User: What surface does this minibinder cover on its target, a bacterial VOC domain-containing protein?

Target: MLGNKEAVANLAVKDLDRAKQFYEEILGLVPVEAEGDDLIVFQSGVSTLNVYRSQYAGTNQATAVTWAVGDEIEALVSALKAKGVRFERYDMPETRLEGDIHVMGEMKVAWFKDPDGNILNLINQ

Starting binder: RSDRVISLIEEILERFAAVSGDDAASQFVRNSLQEFIAFAKENRDDEKAVRSAAEYLMMELMKYAQDAGDEQAKEIGEQVNEVIKVFDQ

Predicted complex (target, then binder):
């Protein structure tokens, strides 16, 4: 019923100014709207990410946002590292690390965090 | 082979759902398995896509298990890894 409707992700952060700098300046997302001092709306490709203020930001260990970046994953990881992003490393069965990218078969995943500990990743889809 | 993988992941979900609670880790694991099943059913004729989705499911479960210190997520991730081997048969 909702499968053909666009959804908007909502992401909690503790400090909207710090988040704006990270998502706009580091990640290159486009701020398109703000509602008071509690919400910033970003455009990311054809998708929308609502970033809102909450004291509970960064408490979930699940990946909050994924970008499917295809074959650009290596170049994007390199560019983000040059801007100071630290990538996380995990030890997993039948998986190798190629730099900061986790590889299993043809699947590639790189994980990082925003300033409040929200978990983000890039995948090579 | 996609149908066999889907069935095995459905069995893992059924068993885990029968014994898991409403804590955040249990919800994450159930949701992750359900998302894979939905994707794989929609894409069952594309074995490469289903395989990549299963690999991603395993990687997310193992990543979560390490960050959260959650043994059940680790066990489920290991079971998913074994299911992926169906594609090697």
């Amino acid at each position: 019923m909702l499968g053909n409707k666009e959804a908007v992700a909502n992401l909690a952060v503790k400090d909207l100014d710090r988040a704006k700098q990270f998502y706009e300046e580091i990640l290159g997302l486009v701020p398109v709207e703000a509602e008071g001092d509690d919400l910033i709306v970003f455009q990311s490709g054809v998708s929308t990410l609502n970033v809102y203020r909450s004291q509970y930001a960064g408490t979930n260990q699940a990946t909050a946002v994924t970008w499917a970046v295809g074959d650009e994953i290596e170049a994007l990881v390199s560019a983000l590292k040059a801007k100071g992003v630290r990538f996380e490393r995990y030890d997993m069965p039948e998986t190798r690390l190629e730099g900061d990218i986790h590889v299993m078969g043809e699947m590639k995943v790189a994980w990082f965090k925003d300033p409040d500990g929200n978990i983000l990743n890039l995948i090579n889809q | 082979r996609s149908d066999r993988v889907i069935s095995l992941i459905e069995e893992i979900l059924e068993r885990f759902a029968a014994v898991s609670g409403d804590d955040a880790a249990s919800q994450f694991v159930r949701n992750s398995l359900q998302e894979f099943i939905a994707f794989a059913k929609e894409n069952r004729d594309d074995e490469k896509a289903v395989r990549s989705a299963a690999e991603y499911l395993m990687m997310e479960l193992m990543k979560y298990a390490q960050d959260a210190g959650d043994e059940q997520a680790k066990e489920i991730g290991e079971q998913v890894n074994e299911v992926i081997k169906v594609f090697d048969q």

Expert: It covers a largely hydrophobic patch of strands and the adjoining loops, mainly with its third helix. Every structure and binding outcome here is computed, not measured. Each variant edits the best binder so far, called the template.

User: What do p.Glu60Trp and p.Asn81Gln do?

Expert: Computed binding falls sharply, with no reliable pose. In the template, Glu60 on helix 3 hydrogen-bonds to target Thr63, Trp111 and Asn121, while Asn81 on helix 4 touches target Pro93. Tryptophan may be too bulky for that polar site, though neither edit is tested alone.

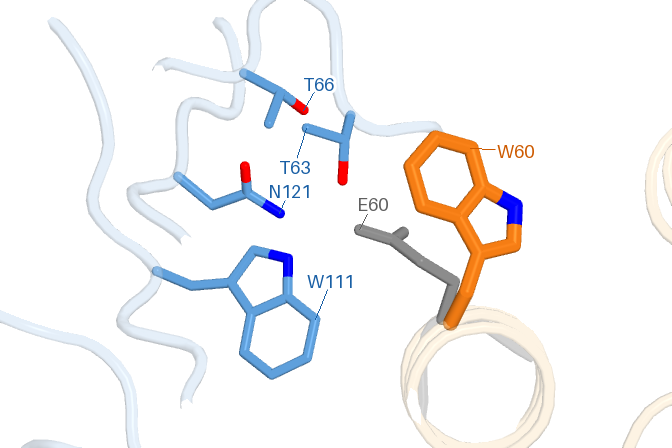
Binder p.Glu60Trp near target Thr63, Trp111 and Asn121, with the old side chain gray, the new orange and target residues blue. Throughout, dashed lines are the polar contacts of just the one model drawn; the discussion ignores those that don't recur across predictions.

User: And p.Lys63Leu with p.Tyr64Phe?

Expert: This variant scores far below the template. Both helix 3 positions keep their packing partners, but leucine cannot make lysine's hydrogen bond to the target's Gln61 backbone. Bonds to target Trp111 and Tyr90 also disappear, suggesting that packing alone is insufficient here.

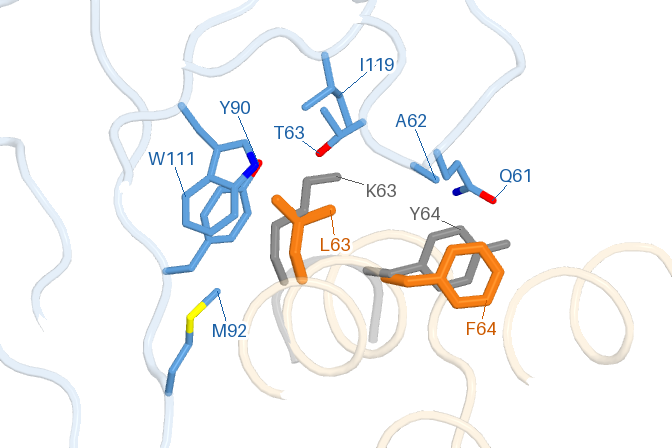
Edits p.Lys63Leu and p.Tyr64Phe beside target Gln61, Ala62, Tyr90 and Trp111.

User: What about p.Met59Phe with p.Gln66His?

Expert: They are predicted to impair binding severely, leaving the binder's placement uncertain. On helix 3, Met59 nestles among target Met92, His102, Met107 and Val109, and Gln66 bonds to the target's Asp91 backbone. A rigid ring may not fit where flexible methionine does.

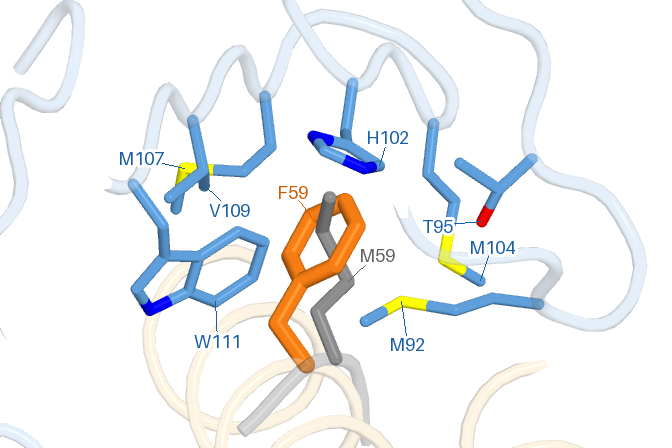
Edit p.Met59Phe among target Met92, His102, Met107 and Val109.

User: How do p.Gln66Leu and p.Lys85Arg fare?

Expert: They come out about level, so the template stays. Leu66 still touches target Tyr90 but loses the backbone bond, while Arg85 on helix 4 gains a salt bridge to target Glu94. These changes may cancel, or both may matter little.

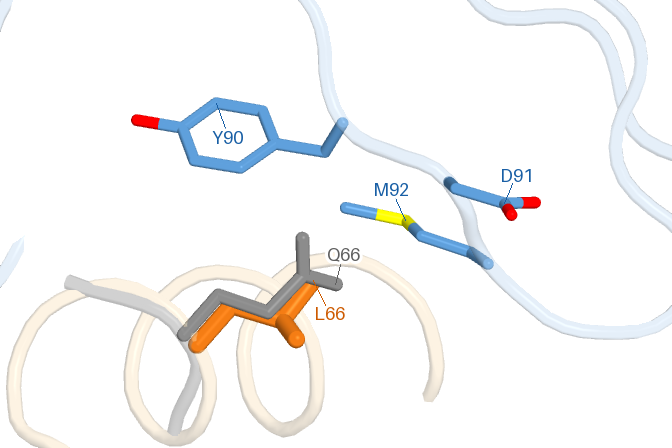
Edit p.Gln66Leu beside target Tyr90, Asp91 and Met92.

User: What happens with p.Tyr56Ile and p.Glu60Asp?

Expert: The variant is expected to be a much weaker binder and has no dependable pose. Tyr56 on helix 3 lies against target Met107, Val109 and Ile123 and, like binder Glu60, bonds to target Asn121. The shorter replacements plausibly cannot reach all their partners.

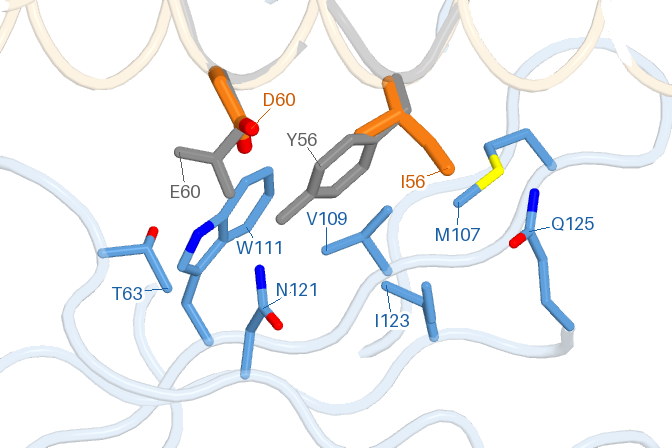
Edits p.Tyr56Ile and p.Glu60Asp, overlaid on the template's pose, near target Val109, Trp111 and Asn121.

User: And p.Ser2Thr with p.Lys63Arg?

Expert: This pair comes out ahead in the prediction and enters the template. Position 2 on helix 1 makes no lasting target contact either way. Arg63 preserves the bond to target Gln61 and the packing against target Tyr90, Trp111 and Ile119. Nearby, binder Asp67 gains a salt bridge to target Lys113, and binder Glu60 trades its bonds with target Trp111 and Asn121 for one to the target's Thr63 backbone. Arginine, long and still able to donate hydrogen bonds, is the likelier contributor.

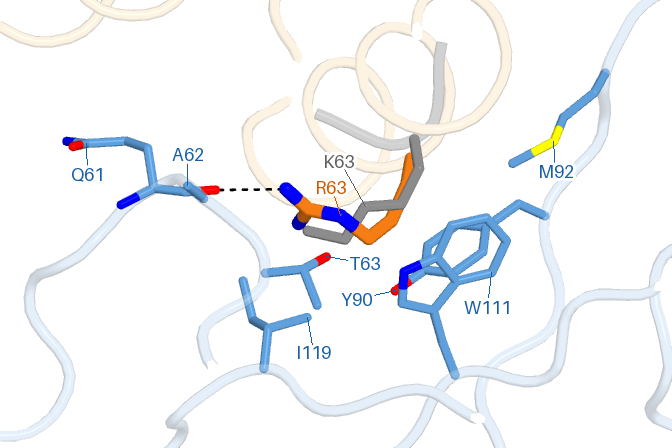
Edit p.Lys63Arg beside target Gln61, Tyr90, Trp111 and Ile119.

User: What do p.Ser52Asn and p.Glu55Ile change?

Expert: Computed binding goes up, and both helix 3 edits are kept. Ser52 only grazed the target, whereas Asn52 bonds to target Gln125 and touches Met107. Ile55 extends glutamate's contact with target Met104 to Met107 as well. A hydrophobic side chain probably suits these methionines, although either edit could explain the gain.

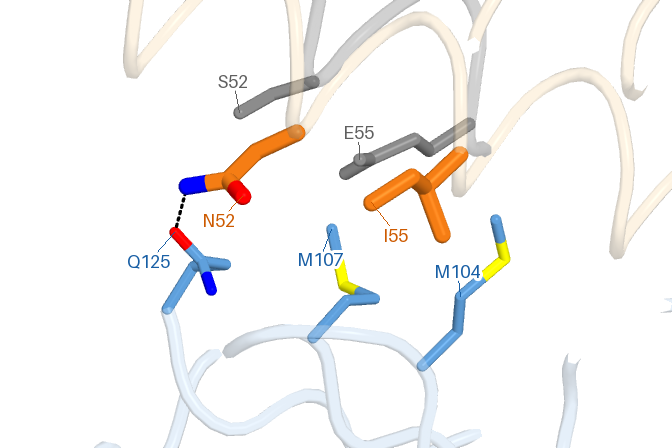
Edits p.Ser52Asn and p.Glu55Ile near target Met104, Met107 and Gln125.

User: How about p.Ala73Val with p.Asn81His?

Expert: The variant scores above the template and replaces it. Both sit on helix 4, where position 73 has no stable target contact. His81 retains asparagine's contact with target Pro93 and adds packing and a hydrogen bond to Glu94. That may secure this target loop, though valine could help indirectly.

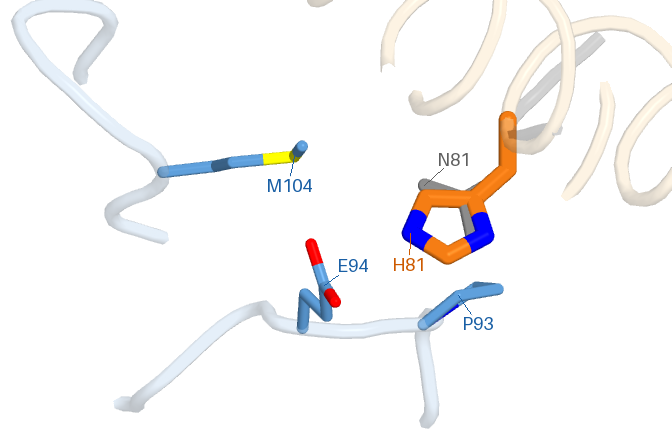
Edit p.Asn81His beside target Pro93, Glu94 and Met104.

User: And p.Lys48His with p.Lys85Leu?

Expert: Predicted binding is essentially unchanged, and neither is kept. On helix 3, His48 replaces a salt bridge to target Glu106 with a hydrogen bond, perhaps an adequate substitute. Leu85 merely brushes target Glu94, where lysine had no lasting contact.

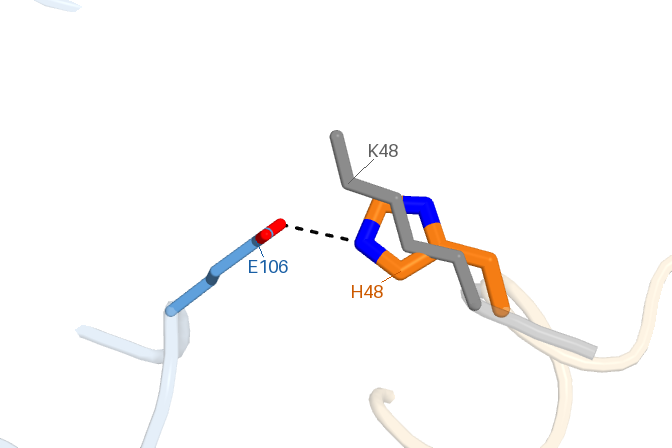
Edit p.Lys48His beside target Glu106.

User: What about p.Arg63Val with p.Gln66Tyr?

Expert: They come out behind in the prediction. Tyr66 keeps glutamine's contacts, but Val63 loses the bond to target Gln61 and the contact with target Ile119. Valine is probably too short, and its side chain cannot hydrogen-bond.

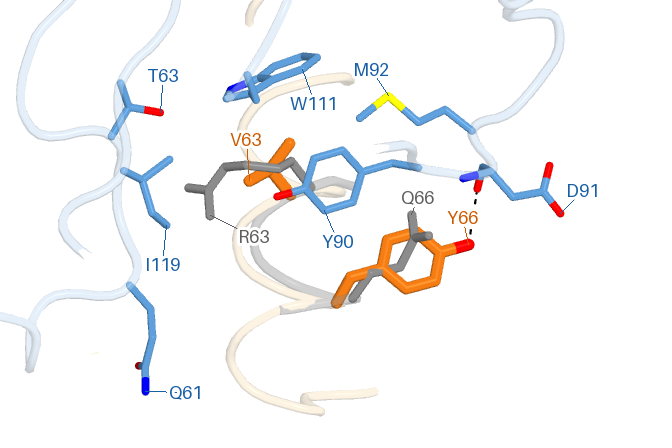
Edits p.Arg63Val and p.Gln66Tyr near target Gln61, Tyr90, Asp91 and Ile119.

User: How do p.Ile55Leu and p.Gln66Asn compare?

Expert: Computed binding drops steeply. Leu55 touches the same methionines, and Asn66 keeps the backbone bond, losing only packing against target Asp91. These small local differences hardly explain the drop, though lost links to target Glu106, Gln125 and Val109 suggest the helix shifts.

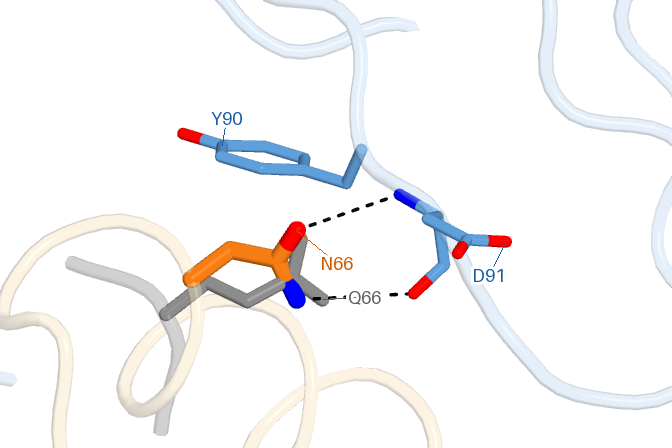
Edit p.Gln66Asn beside target Tyr90 and Asp91.

User: And p.Tyr56Ile with p.Asp67Arg?

Expert: A much weaker binder is expected. Of tyrosine's partners, Ile56 retains only target Met107. On helix 3, Arg67 gains a bond to target Gln61 but loses one to Tyr90, and puts a positive charge beside target Lys113, formerly a salt-bridge partner. Lost packing and repulsion may both contribute.

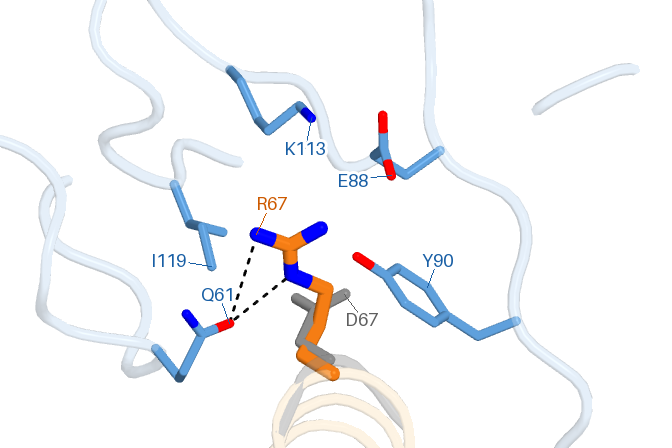
Edit p.Asp67Arg near target Gln61, Tyr90 and Lys113.

User: What do p.Phe28Tyr and p.Arg63Trp do?

Expert: They score far below the template, without a trustworthy pose. Phe28 on helix 2 rests against target Ala62, and Arg63 bonds to the same loop. The added hydroxyl or the broad tryptophan ring might crowd this region.

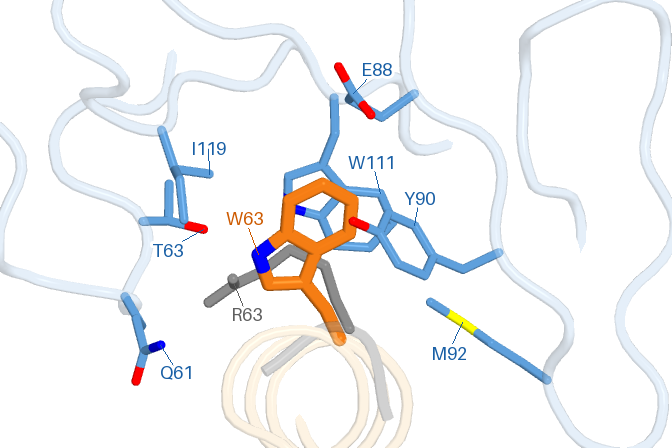
Edit p.Arg63Trp among target Gln61, Tyr90, Trp111 and Ile119.

User: How about p.Arg63Val with p.Gln66Pro?

Expert: This variant falls far behind in the prediction, and its pose is unresolved. Valine again removes arginine's reach. Since it cost less alongside Tyr66, proline probably adds damage by disrupting helix 3.

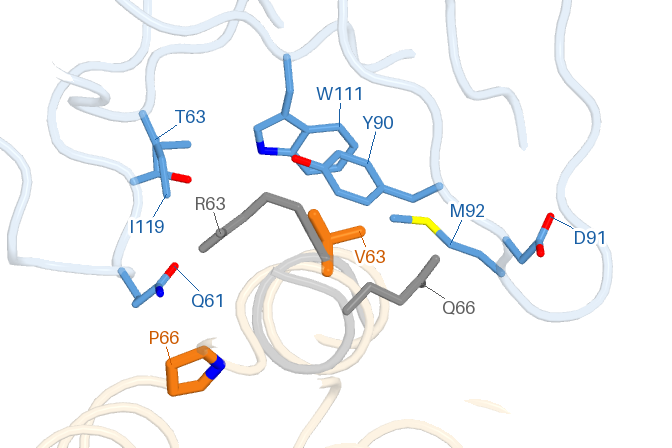
Edits p.Arg63Val and p.Gln66Pro, overlaid on the template's pose, near target Gln61, Tyr90 and Asp91.

User: And p.Tyr56Phe with p.Met58Gln?

Expert: The pair is predicted to impair binding greatly. Phe56 lacks the hydroxyl that bonded to target Asn121 and also loses target Val109 and Ile123. On the same helix, Met58 lay against target Pro93, which polar Gln58 scarcely reaches. Either loss could be responsible.

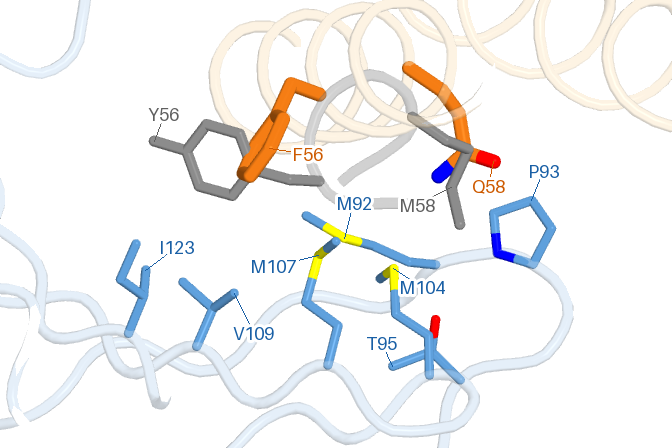
Edits p.Tyr56Phe and p.Met58Gln near target Pro93, Met107, Val109 and Ile123.

User: What happens with p.Gln66Ile and p.Asp67Tyr?

Expert: Computed binding holds about steady, and the template stays. Ile66 loses the bond to target Asp91. Tyr67 gives up aspartate's links to target Tyr90 and Lys113 but leans against target Gln61 and Ile119, while binder Arg63 now bonds to target Tyr90. The new contacts may compensate.

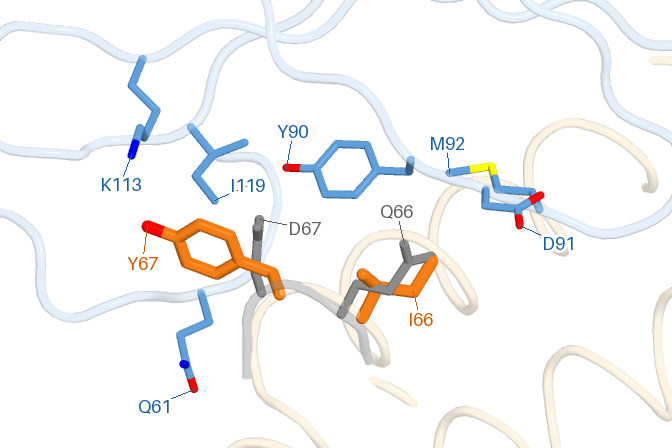
Edits p.Gln66Ile and p.Asp67Tyr near target Gln61, Tyr90, Lys113 and Ile119.

User: Which design is best overall?

Expert: The template carrying p.Ser2Thr, p.Ser52Asn, p.Glu55Ile, p.Lys63Arg, p.Ala73Val and p.Asn81His. It scores far above the start, with a confidently predicted interface.

Final binder: RTDRVISLIEEILERFAAVSGDDAASQFVRNSLQEFIAFAKENRDDEKAVRNAAIYLMMELMRYAQDAGDEQVKEIGEQVHEVIKVFDQ

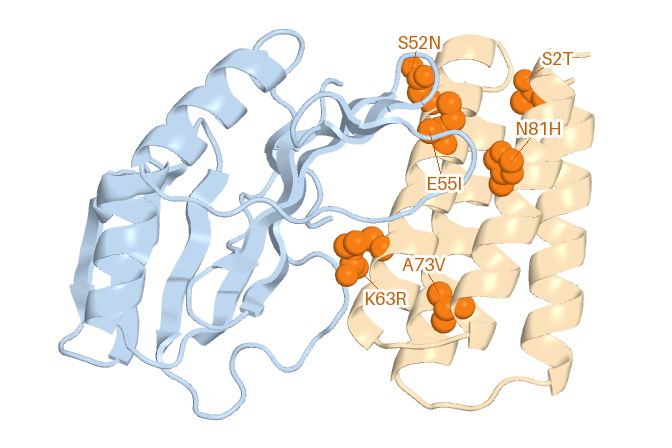
The final complex, with the target pale blue, the binder pale orange and the changed side chains as orange spheres.

User: What does this target want from a binder?

Expert: The predictions favor an intact helix 3 that combines hydrophobic packing with well-placed hydrogen bonds. On the binder, that means Ile55 against the target's methionines, flexible Met59 in the hydrophobic patch, Tyr56 with both ring and hydroxyl, Glu60 reaching its polar partners, and long Arg63 bonding to the target's backbone. At the edges, they favor binder Asn52 and His81, which bond to target Gln125 and Glu94.

Binder positions 48, 66, 67 and 85 tolerate some substitutions. The predictions argue against bulky rings at 59, 60 or 63, shorter side chains at 56, 60 or 63, proline at 66 and positive charge at 67. Because the edits come in pairs, these single-position preferences remain inferences.